Nanobody variants against the bacterial protein TsaE

Our target is TsaE, a tRNA threonylcarbamoyladenosine biosynthesis protein from Bacillota: MKIRANNLKDTEEIGRIIAKCLEKGTVICLDGDLGVGKTALTQFIAKEFGVEEYIVSPTFTIIKEYEGKLPFYHMDVYRIDSEDAMYDLGYDEYIYSEGVTIIEWSHLIKGILPEERVNIEIKRIDDDKREINFEGKGPVYEKIMGELINYENTVN

Our starting binder is this nanobody: EVQLVESGGGLVQPGGSLRLSCAASGFTFSGLSMYWVRQAPGKGLEWVSEIYLRNGRTKYPQSVRGRFTISRDNAKNTLYLQMNSLRPEDTAVYYCAKEEYVPSGDYDGKPNLVRGQGTLVTVSS

Structure prediction before any mutation:
Amino acid sequence: MKIRANNLKDTEEIGRIIAKCLEKGTVICLDGDLGVGKTALTQFIAKEFGVEEYIVSPTFTIIKEYEGKLPFYHMDVYRIDSEDAMYDLGYDEYIYSEGVTIIEWSHLIKGILPEERVNIEIKRIDDDKREINFEGKGPVYEKIMGELINYENTVN
Amino acid sequence: EVQLVESGGGLVQPGGSLRLSCAASGFTFSGLSMYWVRQAPGKGLEWVSEIYLRNGRTKYPQSVRGRFTISRDNAKNTLYLQMNSLRPEDTAVYYCAKEEYVPSGDYDGKPNLVRGQGTLVTVSS
């Protein structure tokens, strides 16, 4: 499913919709070029989910922990040396937890991602406009798709 | 104004121990974490410990796990790094640091890292 975000406010509303669908054990995978809006979307999701802190990309630690309605985990795997290195950081402890995990640059660790997940790819159209592509599997993915269809019908 | 002042560096033999201190001032904060980071000669910055201010949870990369311990004294507003079983590869300038979020028009909204002047640790026989 592809959605057009014409500005940052549209991305924020999409983030709010996603946040309302989150459940225990949710894994969201964000991909797209540098500066496309991955961390901004993460911040909008986290804010709606009750995270009080500002989201910061964990450029040194790879994995950062927050508290929202559930434990909220943010991963940025851009600088990871290998998929095996993720396990040295306790990757499976987060992925199979009852928390919510958001992974930026997830394609770099594709071989260890869970089957049930939400895949979000953000593409730049121009300075302010993005195309947000949703793919995935599982009940949270289906719930997000249902809410995004309602959103598209309302704004069009 | 946030100020971070590291101290406690010096020359130590392999297998030795050293305790670094970071005096923090000018904080009115709701920061998420504080860090120790290091820069070895000719290399980039590498994190070596993190402490979450909310709950005191600590994290370490594999390279220092079991040897380094981060701690904080809230009454003194001071951050510590206890370094044990030191190795020559631990030779670096050590900085305490915090993330400072700055508003940005960039979709990735990356924060700045605020750090002090650093303290040199040399591990050599």

Numbering runs sequentially along each chain, with no antibody scheme. The site takes in a target loop from Glu52 to Thr61, which carries the hydrophobic Val56 and Phe60, and the following strand, which carries the oppositely charged Lys64 and Glu65. The binder's CDR3 also reaches target Leu8 and Gly35.

With no lab measurement behind them, all structures and outcomes here are a model's predictions. We compare each candidate with the best design so far, which I'll call the template.

We begin with p.Lys59Ser and p.Asp108Tyr. Here's what they do: they sharply lower predicted affinity. In the template, binder Lys59 hydrogen-bonds to the backbone of target Ile63, and binder Asp108 to that of target Gly35 and Lys38. Serine may be too short and tyrosine too bulky to take over, but the model cannot place this candidate reliably, so that is inference.

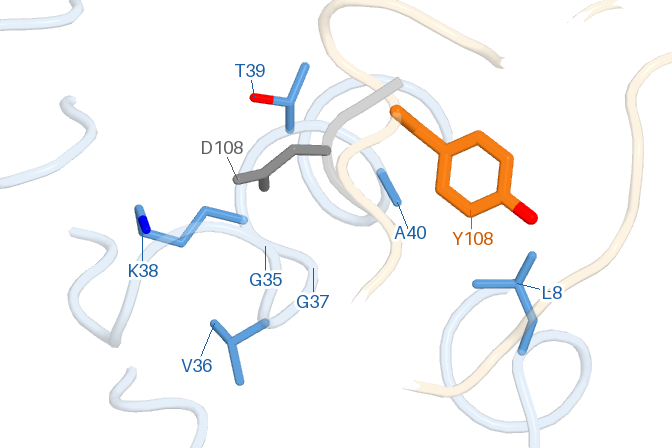
Here is p.Asp108Tyr near target Gly35 and Lys38, with the old side chain gray, the new one orange and target residues blue. The close-ups each come from a single predicted structure, whose polar contacts are dashed; the text goes by what most predictions agree on, which may be fewer bonds.

Next come p.Tyr52Phe and p.Ser104Asp. It would seem that they leave predicted affinity far lower. No dependable binding mode emerges. Binder Ser104 has no lasting contact to lose, whereas Tyr52 lies against target Lys64 and Glu65 and hydrogen-bonds to the latter's backbone. Phenylalanine lacks the hydroxyl for that bond, a plausible cause, though the added charge could matter too.

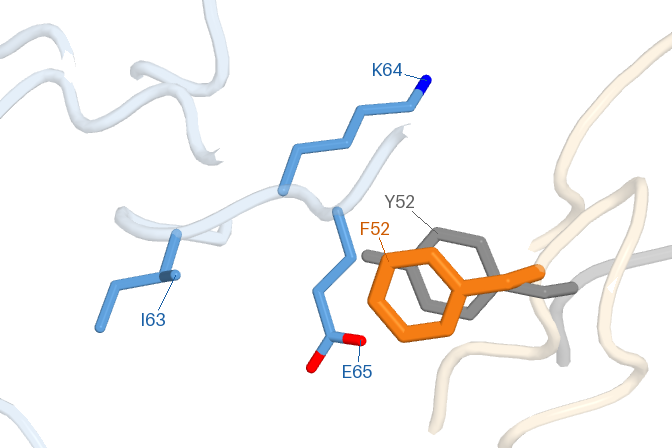
The change p.Tyr52Phe is shown beside target Ile63, Lys64 and Glu65.

With p.Ser33Ala and p.Pro111Ala installed, the nanobody is expected to prove a superior binder. In CDR3, Pro111 only grazes target Val56 and Ser57, while Ala111 settles against Val56, as binder Tyr101 now does too. That packing may outweigh the losses: binder position 33 gives up its hydrogen bond to target Lys64, binder Glu50 its salt bridge to that lysine, and binder Tyr35 its packing against target Thr61. This becomes the template.

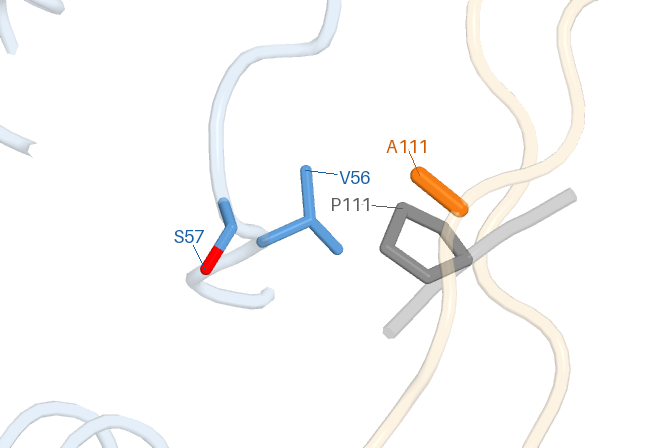
The change p.Pro111Ala is shown beside target Val56 and Ser57.

Computed for p.Tyr52Phe with p.Glu99Asp: much weaker binding to the target. In the template, binder Glu99 in CDR3 hydrogen-bonds to target Thr59 and forms a salt bridge with target Lys64. Aspartate keeps the charge but shortens the reach, and binder position 52 again loses its hydroxyl. Either could hurt, and there is no trustworthy complex to inspect.

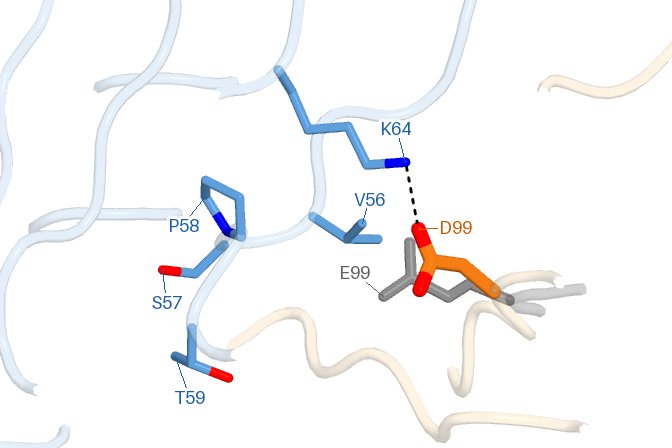
We see p.Glu99Asp with target Val56, Thr59 and Lys64.

If p.Glu50Asn and p.Arg54Asn were made, the model says, binding would probably be badly compromised. Both remove a charge from CDR2. Binder Glu50 only brushes the target in this template, but Arg54 forms salt bridges with target Glu52 and Glu53. A short, neutral asparagine cannot complement that acidic patch, which may be why the candidate finds no convincing fit.

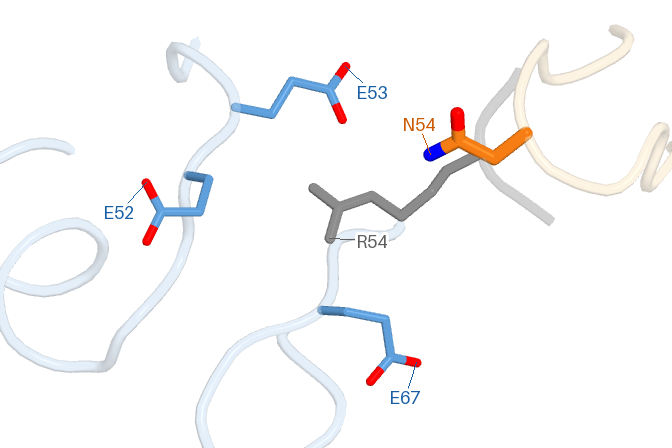
We see p.Arg54Asn with target Glu52, Glu53 and Glu67.

Here's what p.Gly31Asn and p.Ala111Tyr do: they greatly lower predicted affinity. Binder Gly31, in CDR1, hardly meets target Glu53, while binder Ala111 rests on target Val56. A tyrosine ring may not fit where a methyl group does, or CDR1 may need glycine's flexibility. The candidate's placement is too uncertain to tell.

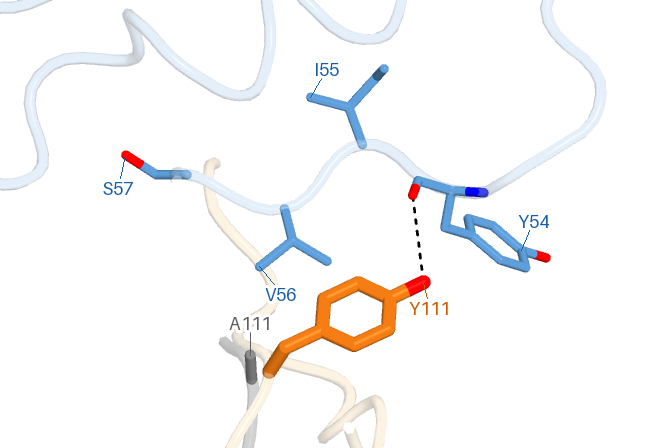
This is p.Ala111Tyr alongside target Tyr54 through Ser57.

It would seem that p.Asn112Arg and p.Leu113Val leave modelled affinity higher. Binder position 112 makes no persistent contact before or after. At 113, leucine touches target Phe60, and the shorter, branched valine lies against Thr59 as well. Elsewhere, binder Trp47 meets target Leu89, binder Glu50 regains its salt bridge to target Lys64, and binder Tyr35 trades a hydrogen bond to that lysine for packing against target Thr61. Perhaps valine lets this face seat better, though arginine may contribute. We carry both changes forward.

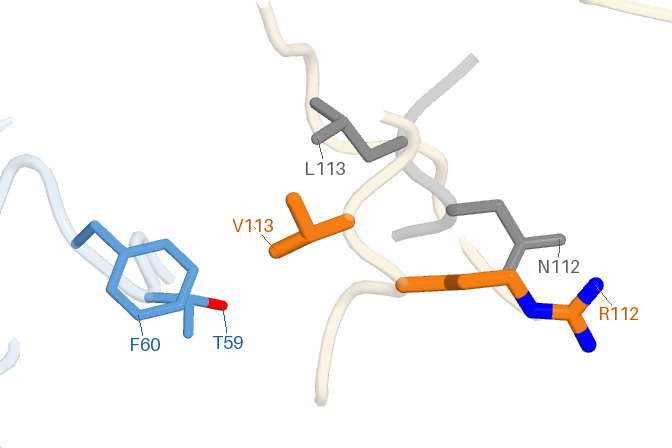
Here are p.Leu113Val and p.Asn112Arg, with target Thr59 and Phe60.

With p.Glu99Asp and p.Ala111Leu installed, we get a predicted inferior binder. Binder Asp99 keeps its contact with target Val56 and its salt bridge to target Lys64, but loses the hydrogen bond to the target's Thr59 backbone, as a shorter side chain might. Binder Leu111 sits on Val56 just as alanine does, so its extra bulk finds no new partner.

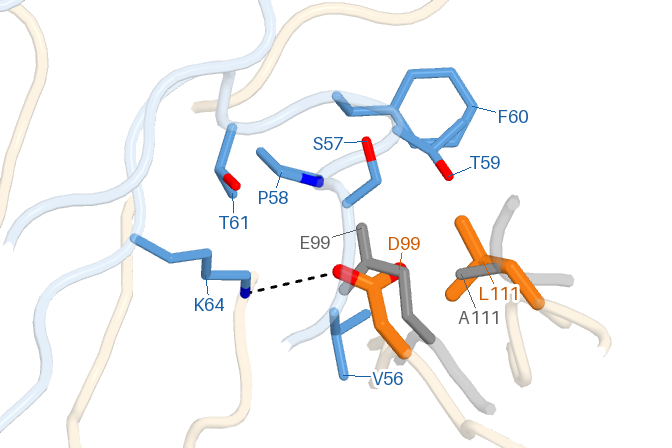
Here are p.Glu99Asp and p.Ala111Leu, with target Val56, Thr59 and Lys64.

For p.Tyr52His with p.Val113Trp, the computed result is far weaker binding. Histidine probably cannot reach the backbone of target Glu65 as tyrosine does, and tryptophan may be too large for valine's place against target Thr59 and Phe60. Both ideas rest on the template's contacts, since the candidate yields no credible complex.

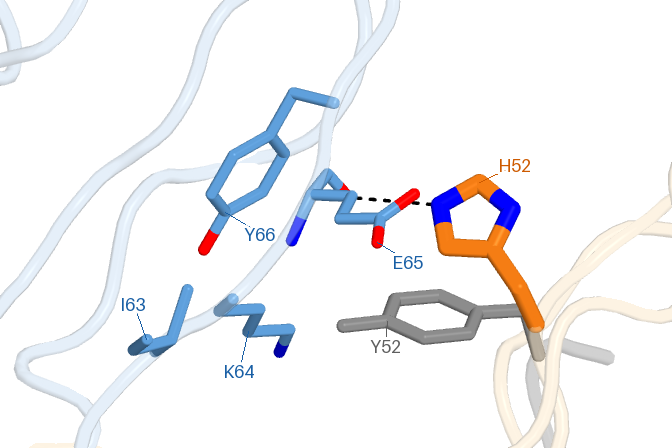
The view shows p.Tyr52His along target Ile63 through Tyr66.

If we made p.Glu50Asp and p.Asp106Gly, binding would be expected to suffer severely. In this template, binder Glu50 leans on target Thr61 and pairs with target Lys64, and aspartate may fall short of them. Binder Asp106 only skims target Leu8, but glycine there could loosen CDR3. The model settles on no clear arrangement.

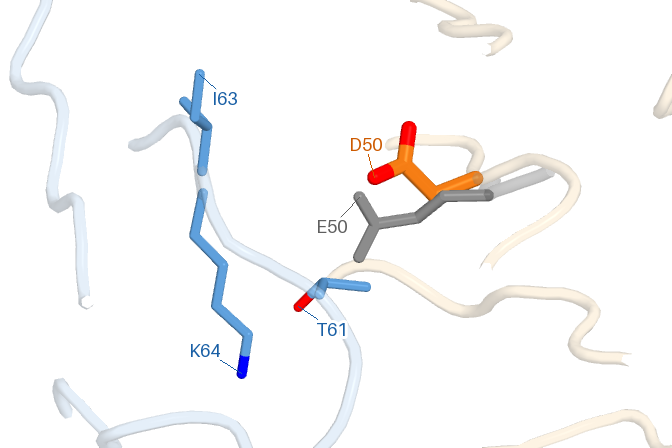
The view shows p.Glu50Asp near target Thr61, Ile63 and Lys64.

Now take p.Ala33Ser and p.Tyr107Leu. Here's what they do: they raise predicted affinity. Serine's hydroxyl restores the hydrogen bond from CDR1 to target Lys64. Binder Tyr107 touches target Leu8, Val36, Gly37 and Arg130 and hydrogen-bonds to the Leu8 backbone, whereas leucine keeps only the hydrophobic contact with Leu8. The restored bond may explain the gain; the contacts at 107 do not. This is our new template.

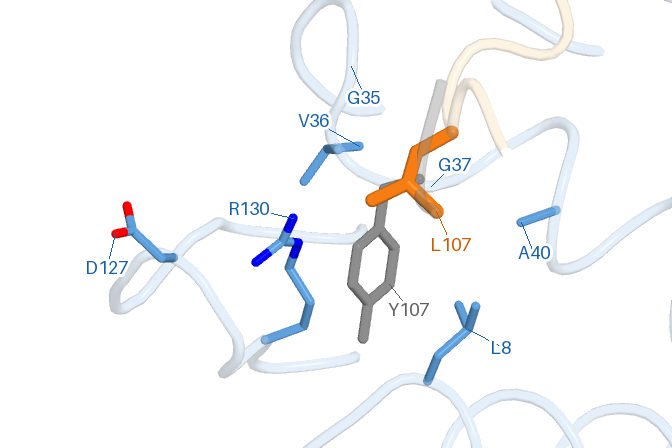
This is p.Tyr107Leu among target Leu8, Val36, Gly37 and Arg130.

It would seem that p.Tyr35Gln and p.Gly109Ile leave computed affinity lower. In CDR1, Tyr35 lies against target Phe60 and Thr61, and glutamine keeps only Thr61, giving up the contact between aromatic residues. Binder Gly109 shares a backbone-to-backbone hydrogen bond with target Ser57, which isoleucine exchanges for packing against target Thr39, Ala40, Gln43 and Val56. The added packing apparently does not repay the losses.

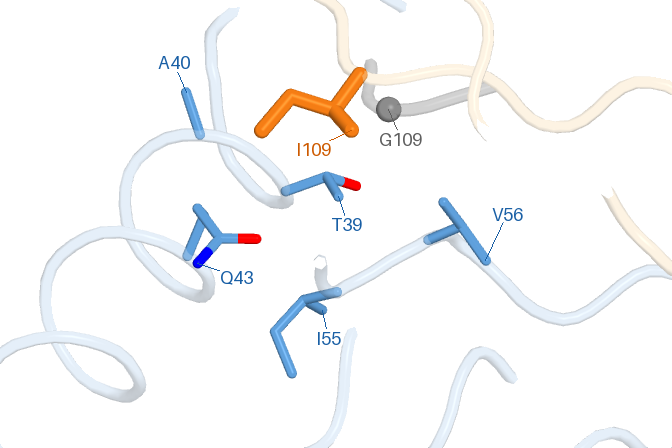
This is p.Gly109Ile among target Thr39, Ala40, Gln43 and Val56.

With p.Tyr35Glu and p.Arg57Ser in place, the prediction is a far inferior binder. Glutamate brings a charge to the position facing the target's hydrophobic Phe60. Serine, in CDR2, removes the arginine that lies along target Glu65 and forms a salt bridge with it. Both look chemically unfavorable, though we have no reliable structure to check against.

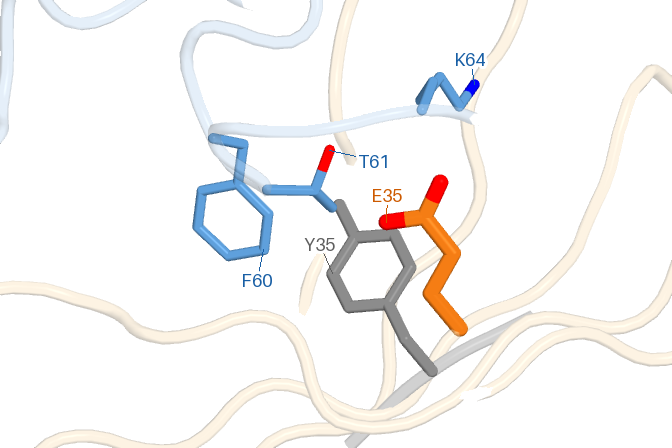
We see p.Tyr35Glu with target Phe60, Thr61 and Lys64.

Computed for p.Ser33Met with p.Tyr52Met: much weaker binding. These binder positions hydrogen-bond to target Lys64 and the backbone of target Glu65, respectively. Methionine has no hydroxyl to offer and may crowd position 33, which could explain why the model cannot seat this candidate with any certainty.

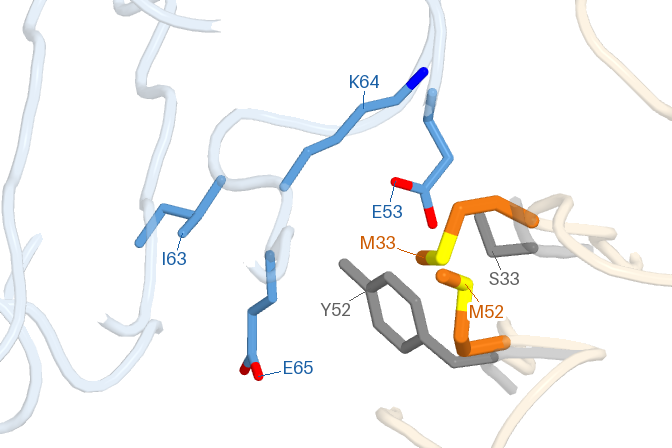
Here are p.Tyr52Met and p.Ser33Met, with target Glu53, Lys64 and Glu65.

If p.Tyr52Phe and p.Glu99Asp were made on the present template, modelled binding would be heavily compromised. This time the pair gives us a complex to examine. Binder Asp99 keeps the salt bridge to target Lys64. Binder Phe52 rests against target Lys64 and Glu65, but the backbone hydrogen bond is gone. Although CDR2 gains some packing, binder Ser33 loses its bond to target Lys64, and binder Leu32 leaves target Glu53 and Tyr66. Conservative changes, it appears, can disturb contacts beyond their own.

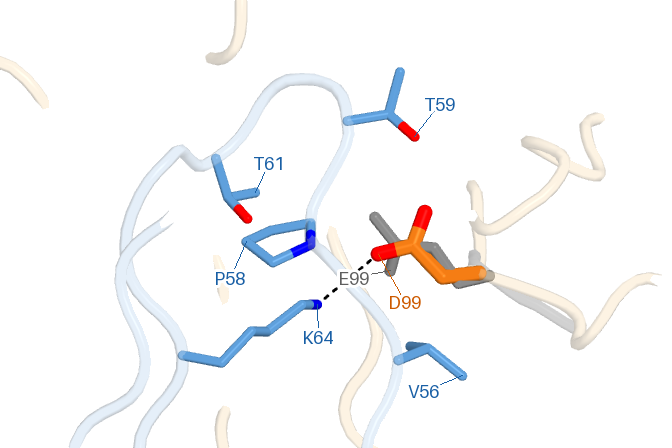
The change p.Glu99Asp is shown with target Val56, Thr59, Thr61 and Lys64.

Here's what p.Tyr52His and p.Leu107Tyr do: they lower predicted affinity by a wide margin. No well-defined binding mode remains. Binder Leu107 touches target Leu8, but so does tyrosine in the earlier templates. Suspicion therefore falls on His52 and the bond to the target's Glu65 backbone, although that change is never tested alone.

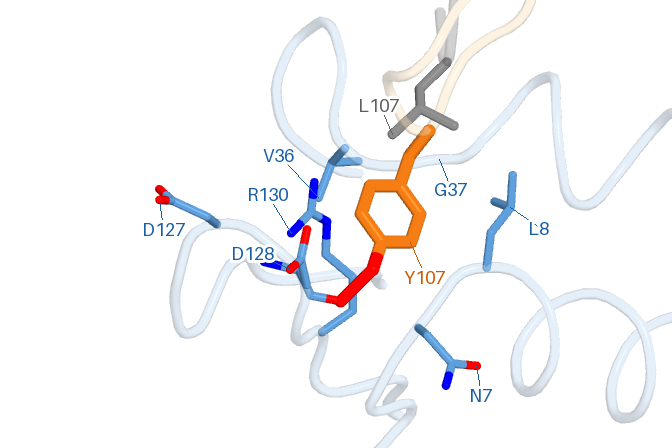
The change p.Leu107Tyr is shown with target Leu8, Val36, Gly37 and Arg130.

The best design overall is the candidate made with p.Ala33Ser and p.Tyr107Leu: EVQLVESGGGLVQPGGSLRLSCAASGFTFSGLSMYWVRQAPGKGLEWVSEIYLRNGRTKYPQSVRGRFTISRDNAKNTLYLQMNSLRPEDTAVYYCAKEEYVPSGDLDGKARVVRGQGTLVTVSS

With position 33 back to serine, it differs from the start by p.Tyr107Leu, p.Pro111Ala, p.Asn112Arg and p.Leu113Val. It is predicted to bind far better than the start, with moderate confidence in the modelled interface.

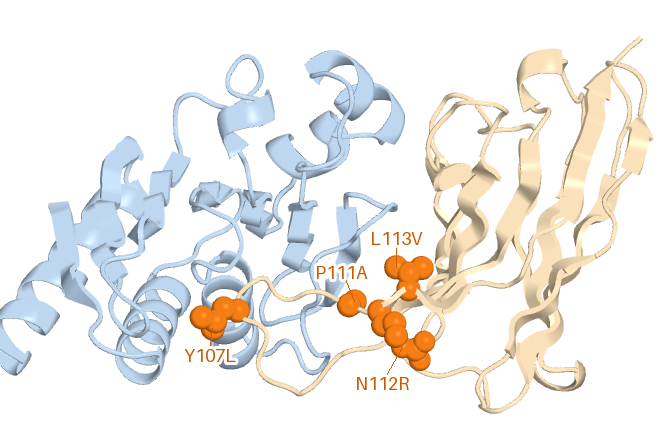
The whole final complex shows the target in pale blue, the binder in pale orange and the side chains that differ from the start as orange spheres.

So what does this target want? The changes come in pairs, so any rule for a single position is an inference. Along the target's Ile63 to Glu65 strand, the predictions favor polar groups with suitable reach: binder Ser33, Glu50 and Glu99 around target Lys64, and binder Tyr52, Arg57 and Lys59 at target Glu65. Every candidate that replaces Tyr52 fares far worse. Nearby, the positive charge of binder Arg54 suits target Glu53.

At target Phe60, the predictions favor the binder's aromatic Tyr35 and compact Val113, backed by framework Val37 and Leu45. In CDR3 they favor a small Ala111 against target Val56, Gly109 bonding to the target's Ser57 backbone, Asp108 by target Thr39, and a side chain such as Leu107 against target Leu8. On the binder, they argue against shortening the glutamates at 50 and 99, removing the positive charges from CDR2, giving up tyrosine at 35 or 52, and adding bulk at 33, 108, 109, 111 or 113.